# Reading a nanobody interface, one side chain at a time

An aspartate on a helix of sugar fermentation stimulation protein B, from Gammaproteobacteria, lies where the binding loops of a nanobody converge. Here we follow a ranked series of variants of that nanobody to see what the surrounding surface prefers. Every structure and outcome below is a model's prediction, and none comes from an experiment.

Target sequence: MSDVNSKGSQKKGQLSSTEKNWHRADIIAAIRKQGTTLSELSRQAGLHQRTLYNVLERPWSKAEKIVSDCIGVPVEEIWPERYKSQLMKEK

Starting nanobody: EVQLVESGGRLVRTGGSLRLSCAASGFTSSLKIMGWFRQAPGKEREVVAAINTKYGGTTHASFVKGRFTISRDNAKNTVYLQMNSLKPEDTAVYYCAATRILIFAQEEVIDYWGQGTQVTVSS

Structure prediction before any mutation:
Amino acid sequence: MSDVNSKGSQKKGQLSSTEKNWHRADIIAAIRKQGTTLSELSRQAGLHQRTLYNVLERPWSKAEKIVSDCIGVPVEEIWPERYKSQLMKEK
Amino acid sequence: EVQLVESGGRLVRTGGSLRLSCAASGFTSSLKIMGWFRQAPGKEREVVAAINTKYGGTTHASFVKGRFTISRDNAKNTVYLQMNSLKPEDTAVYYCAATRILIFAQEEVIDYWGQGTQVTVSS
Repeated sequence: MSDVNSKGSQKKGQLSSTEKNWHRADIIAAIRKQGTTLSELSRQAGLHQRTLYNVLERPWSKAEKIVSDCIGVPVEEIWPERYKSQLMKEK
Repeated sequence: EVQLVESGGRLVRTGGSLRLSCAASGFTSSLKIMGWFRQAPGKEREVVAAINTKYGGTTHASFVKGRFTISRDNAKNTVYLQMNSLKPEDTAVYYCAATRILIFAQEEVIDYWGQGTQVTVSS
């Protein structure tokens, strides 16, 4: 079970991180591990307490940066599928 | 209660490198995010990079991606901005900033600002 996966494992974790959006449950858990909630972040950002939840469903660059700053992970790592053209521009 | 002191700004040539430092003192345990903003003449202040003080996770603005790297000295309350492949458009006053909440990219939520350090990139 570790033949191809071992050979690709140096890249598999990175590729997985950079090619698939985080699951919404993982995003919520990461925020909670920081000691806050999406509702609290929404209020602190000057938005209605439910508004920031929309970032989980569709692209929204302002909200993505708020979540990114909170958990300390770049937006293109959390949502690589939303930033695909930017990630594909190498030079 | 928190003081931020930047250093390292200077004149450099296009393509050059520079490292900015920001030392935090006082009640630094309250800080959740530290990072850098910059303001070029006639432009709005804009976020450059940020680091989560608990987990050490980092974010960078897209216009500096791959060229600038924020880091933090684990033994000190000092944050660095390594600036490589500098361009004339990077010329600006660079400000260290910190928040007590888990939001950084909005200037209005910044609790503490440094005095700024000038970076000038000549052609």

Numbering runs sequentially along each chain, with no antibody scheme. The aspartate is target D69, and the binder meets it with I33 in CDR1, T59 in CDR2, and F104 and A105 in CDR3. Each design makes one substitution in the current lead, beginning with the starting nanobody.

## 1. I103W

Predicted binding falls after I103W in CDR3, so the starting design remains the lead. The isoleucine nestles among target L41, Q44, A45 and I66, a largely nonpolar patch formed by helices. The tryptophan variant cannot be placed reliably on the target, perhaps because its rings are too bulky for that space.

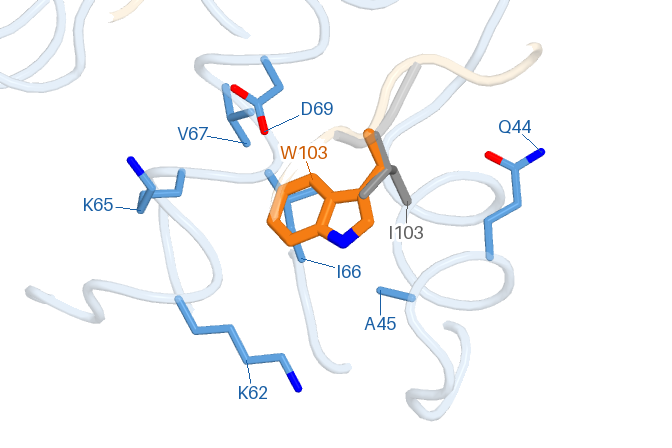
I103W overlaid on the earlier pose near target Q44, A45 and I66, with the old side chain gray, the new one orange and target residues blue. Throughout, dashed lines are the polar contacts of just the one model drawn; the text follows the consensus of the predictions, so the two can differ.

## 2. A105S

The A105S variant is predicted to bind more strongly and becomes the current lead. In CDR3, the alanine rests against target K65 while its backbone hydrogen-bonds to D69. Serine keeps these contacts and adds a side-chain hydrogen bond to D69. A hydroxyl suits a carboxylate well, which probably outweighs the loss of binder Y55's bond to the target K33 backbone.

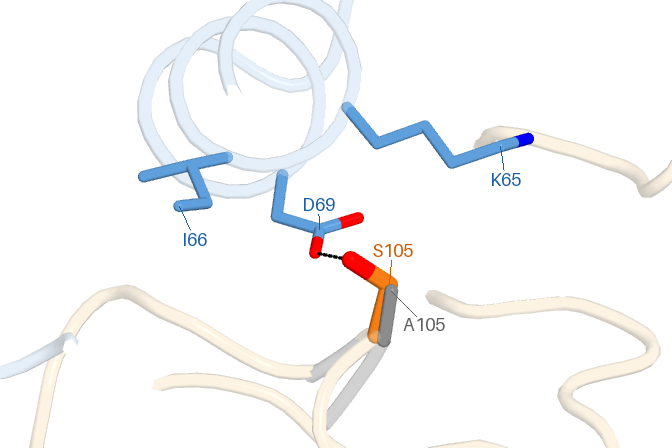
A105S beside target K65, I66 and D69.

## 3. I103V

I103V is expected to lower affinity sharply, and isoleucine stays. Valine is just one carbon smaller, yet the model finds no dependable binding arrangement. It may be too short to fill the space between target L41, Q44, A45 and I66.

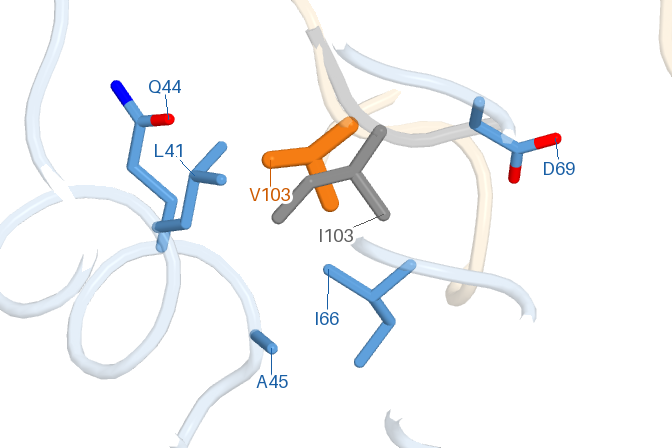
I103V among target L41, Q44, A45 and I66.

## 4. G57S

In the calculations, G57S weakens binding, so it is set aside. This CDR2 glycine only grazes target G72, and the serine variant's placement is uncertain. The contacts offer little explanation, though the loop may need glycine's flexibility or small size.

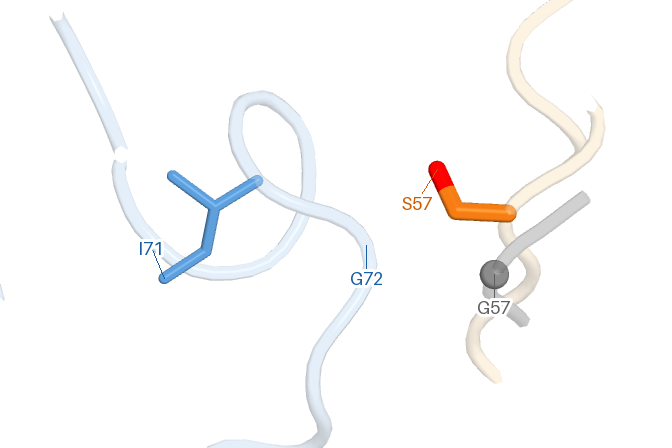
G57S next to target I71 and G72.

## 5. N52R

Relative to the current lead, N52R greatly strengthens the modelled association and is carried forward. The CDR2 asparagine hydrogen-bonds to target Q34 and the backbone of C70. Arginine keeps the Q34 bond, lies against target I71 and bonds to its backbone. Its long, flexible side chain plausibly brings hydrogen-bond donors within easier reach of the carbonyls at this helix end.

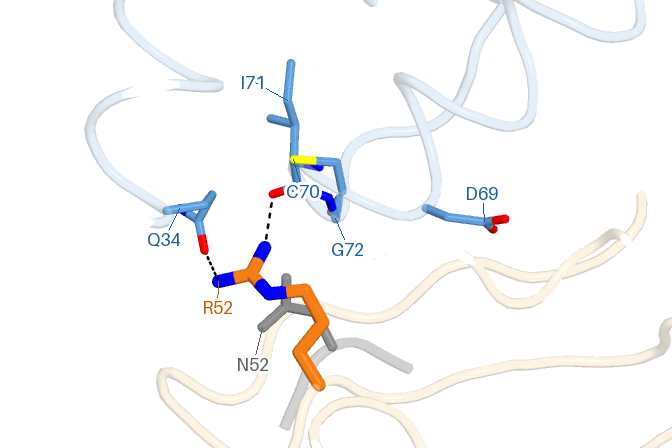
N52R with target Q34, C70 and I71.

## 6. V109Y

With V109Y in place, the binder is predicted to engage the target better, making this the current lead. The CDR3 valine only brushes target Q44, whereas tyrosine reaches A45, leaning on it and hydrogen-bonding to its backbone. Elsewhere, binder E108 gains a salt bridge to target K62, and binder T59 meets target V73. The benefit may therefore extend beyond the ring itself.

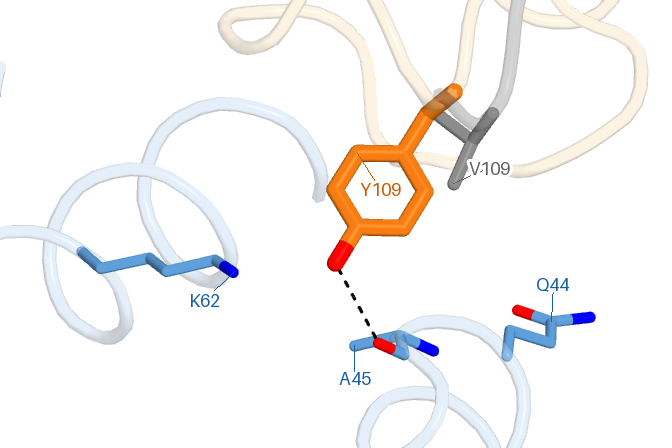
V109Y near target Q44, A45 and K62.

## 7. Q106L

Predicted binding is about the same after Q106L, and the lead keeps glutamine. That CDR3 residue lies against target K62. Leucine extends the contact to K65 and I66, but binder E108 loses its salt bridge. The broader packing and the lost charge pair may roughly cancel.

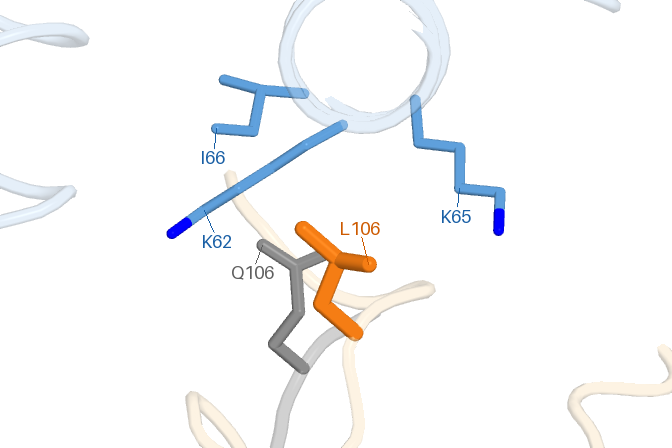
Q106L alongside target K62, K65 and I66.

## 8. R52N

The R52N variant is predicted to bind far more weakly, so arginine stays. In the current lead, its modelled contacts have shifted: it bonds to the target D69 backbone and touches G72. Asparagine returns to target Q34 and the C70 backbone. These bonds seem a poor replacement for arginine's reach, even with binder S105 back against target K65.

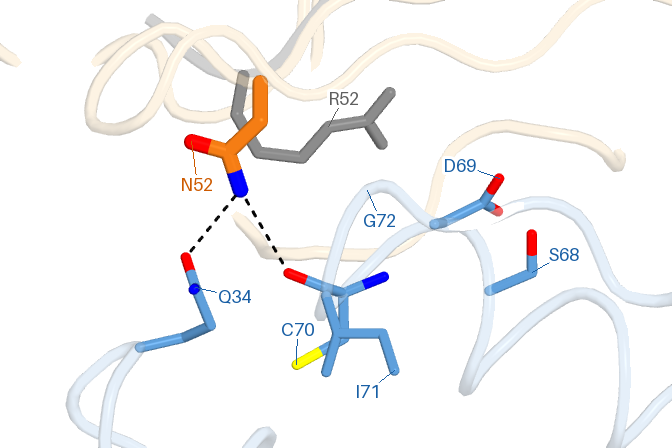
R52N with target Q34, D69, C70 and G72.

## 9. R52Y

R52Y is expected to lower affinity greatly and is not kept. Arginine's contacts with target D69 and G72 give way to a complex the model cannot settle. Size alone seems insufficient here, since tyrosine is also large but lacks arginine's flexibility and positive charge.

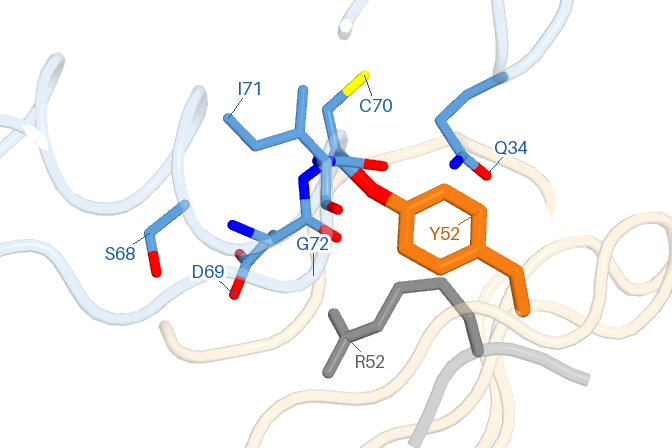
R52Y near target Q34, D69 and G72.

## 10. E107L

In the calculations, E107L leaves binding essentially unchanged, and the lead stands. Neither side chain makes lasting contact with the target from this CDR3 position, which probably explains why a charge can be traded for a hydrocarbon so quietly.

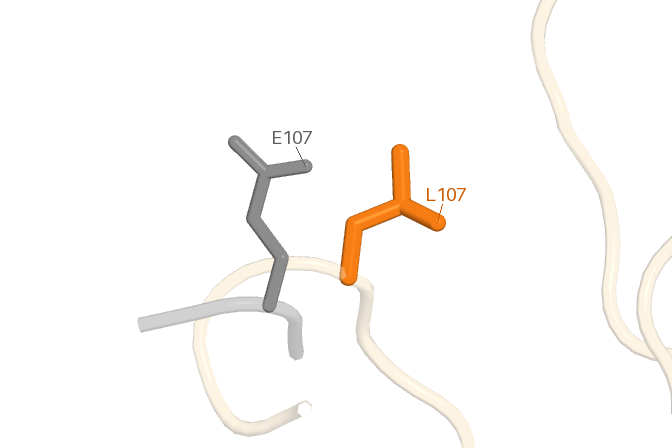
E107L, with no target residue close enough to draw.

## 11. I33V

Relative to the current lead, I33V greatly weakens the modelled association and is dropped. The CDR1 isoleucine presses against target D69, while valine holds no consistent contact. Even a charged residue offers surface to pack against, and the shorter side chain apparently cannot reach it.

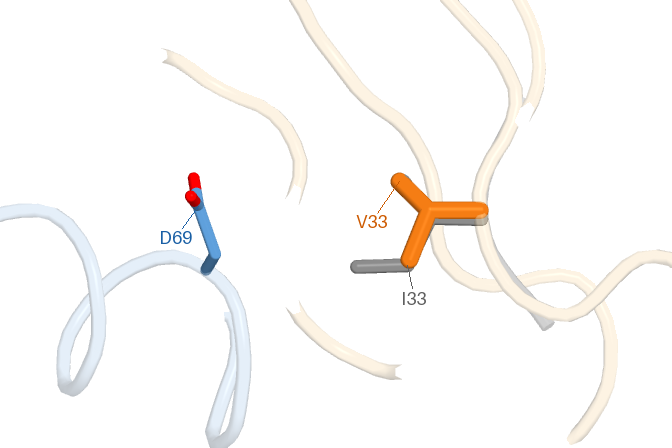
I33V beside target D69.

## 12. Q106N

With Q106N in place, predicted engagement is far worse, so glutamine remains. The shorter asparagine loses touch with target K62, and binder E108's salt bridge disappears. Binder S105 gains contact with target K65 but loses its side-chain bond to D69. Leucine also gives up the salt bridge and is tolerated, so lost packing and the disturbance at S105 are the likelier causes.

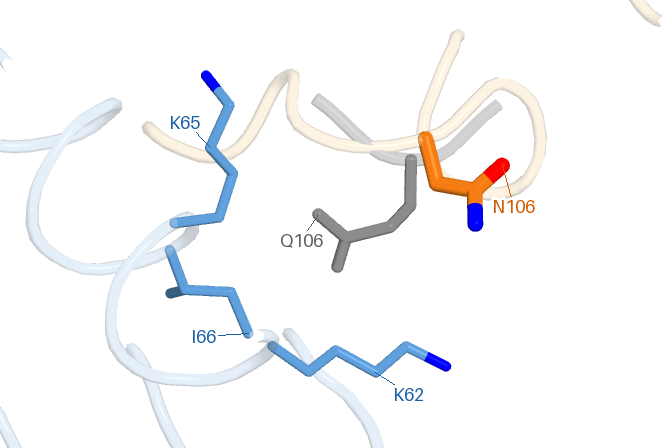
Q106N alongside target K62, K65 and I66.

## 13. S105R

Predicted binding drops steeply after S105R, leaving the lead as it is. Serine bonds to target D69 through both backbone and hydroxyl. Arginine might seem a natural partner for an aspartate, but this variant has no trustworthy placement, suggesting too little room for it.

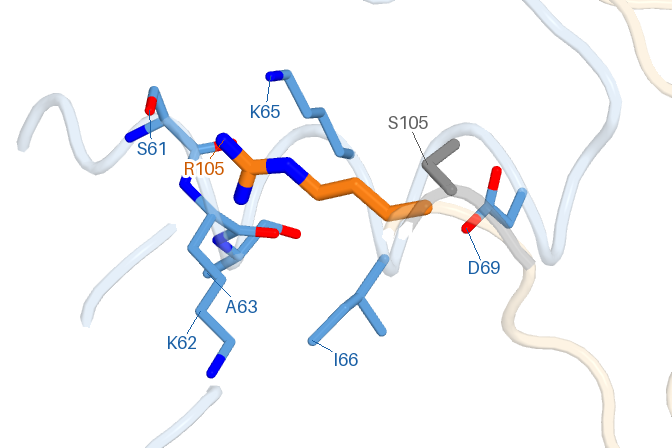
S105R overlaid on the earlier pose near target K62, K65, I66 and D69.

## 14. T59V

The T59V variant is predicted to bind more weakly than the current lead and is passed over. Both CDR2 side chains rest on the target loop at G72 and V73, so the contacts do not explain the difference. Valine replaces a hydroxyl with a methyl, hinting that some polarity is useful here.

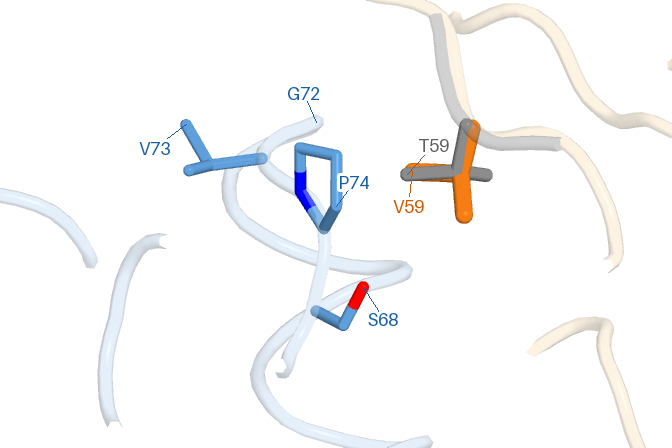
T59V with target S68, G72, V73 and P74.

## 15. F104V

F104V is expected to lower affinity sharply, so phenylalanine stays. Either CDR3 residue touches target D69 and hydrogen-bonds to it through the backbone, although binder T59 loses target V73 in the variant. That small change hardly explains so large a drop. The aromatic ring may cover more surface or support the loop's shape.

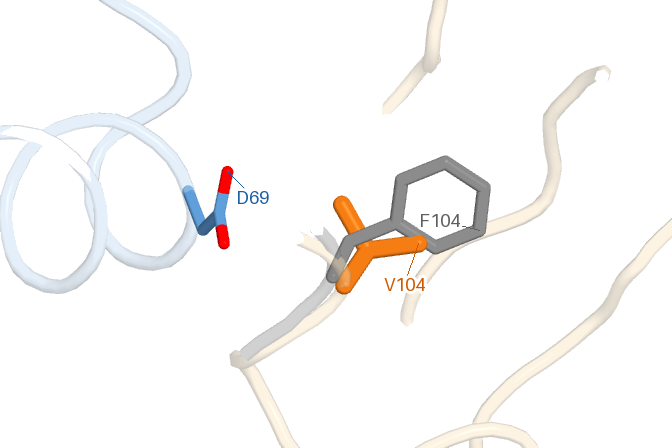
F104V beside target D69.

## 16. I103N

In the calculations, I103N weakens binding severely and is not retained. The variant yields no reliable complex. Putting an amide where isoleucine meets target L41, A45 and I66 would likely strip water from a polar group while offering few hydrogen bonds in return.

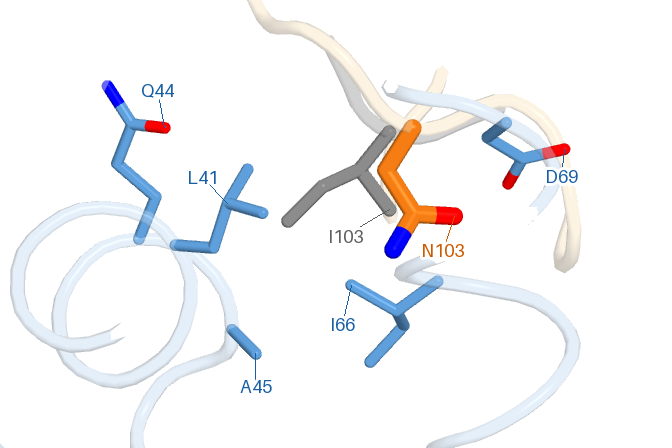
I103N overlaid on the earlier pose among target L41, Q44, A45 and I66.

## 17. S105A

Relative to the current lead, S105A greatly weakens the modelled association, and serine is kept. Alanine retains the backbone bond to target D69 and regains contact with K65, but cannot make the side-chain bond. This reversal supports the idea that the hydroxyl is what makes serine valuable.

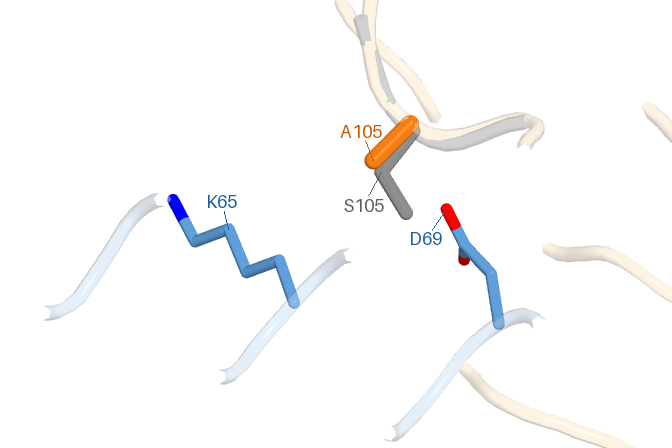
S105A next to target K65 and D69.

## 18. Y55K

With Y55K in place, the binder is predicted to engage the target about equally well, and tyrosine remains. The CDR2 ring lies on target Q34, whereas lysine hydrogen-bonds to the backbone of target K33. These different contacts appear to be of similar value.

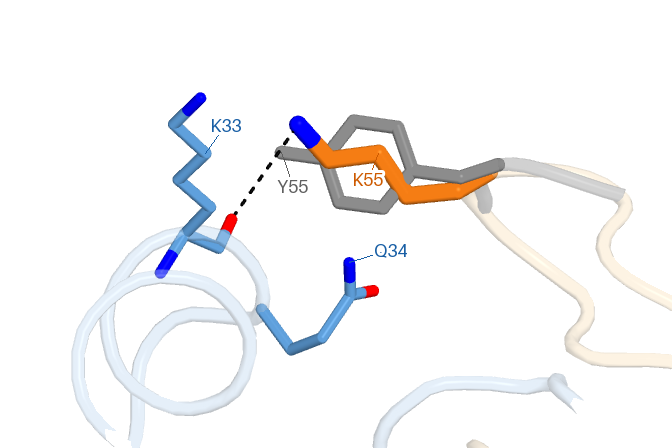
Y55K near target K33 and Q34.

## 19. S105N

Predicted binding is much reduced after S105N, so the lead is unchanged. Asparagine could in principle donate a hydrogen bond to target D69 as serine does, yet no convincing complex emerges. Together with alanine and arginine, it suggests that this position needs a side chain both polar and very small.

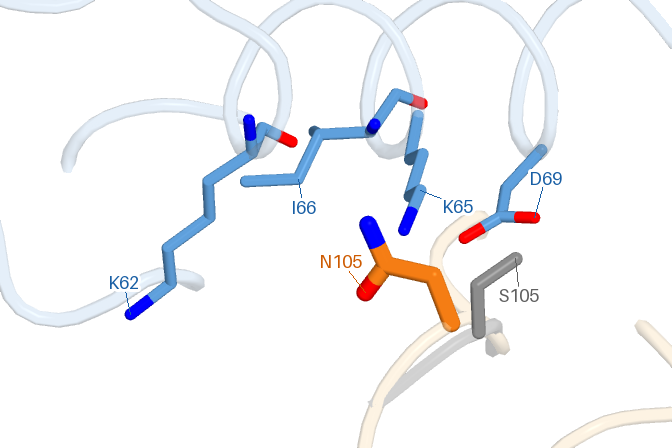
S105N overlaid on the earlier pose near target K62, K65, I66 and D69.

## What this target wants from a binder

The best design overall is design 6, carrying N52R+A105S+V109Y. It is predicted to bind far better than the starting nanobody, and its interface is modelled with confidence.

Final sequence: EVQLVESGGRLVRTGGSLRLSCAASGFTSSLKIMGWFRQAPGKEREVVAAIRTKYGGTTHASFVKGRFTISRDNAKNTVYLQMNSLKPEDTAVYYCAATRILIFSQEEYIDYWGQGTQVTVSS

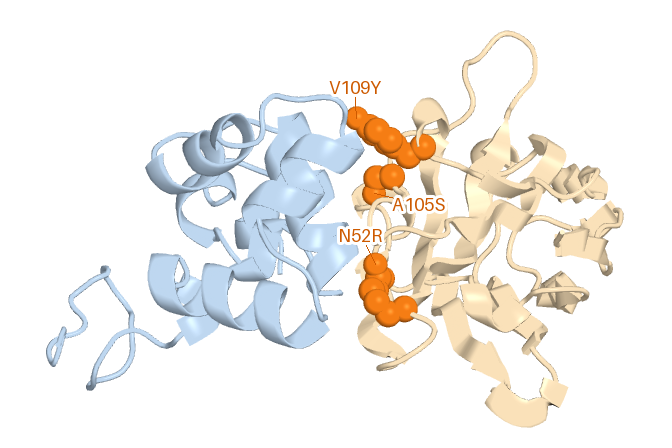
The whole final complex, with the target pale blue, the binder pale orange and the side chains that differ from the start as orange spheres.

The predictions favor a close fit around target D69. On the binder, that means a small hydroxyl at 105, isoleucine's reach at 33, phenylalanine at 104, and arginine at 52 to meet the backbone near the helix end. They also favor isoleucine at binder position 103, against target L41, Q44, A45 and I66, where larger, smaller and polar replacements all fare worse.

Around that core, the models prefer tyrosine at binder position 109 to reach target A45, glycine at 57 and threonine at 59 beside the target loop, and glutamine or leucine at 106 against target K62. Binder positions 55 and 107 each tolerate the one replacement tried.

To preserve predicted affinity, avoid shortening binder side chains 33, 103 and 104, or putting asparagine at 106. Avoid trading arginine at 52 for asparagine or tyrosine, and neither enlarge the serine at 105 nor remove its hydroxyl.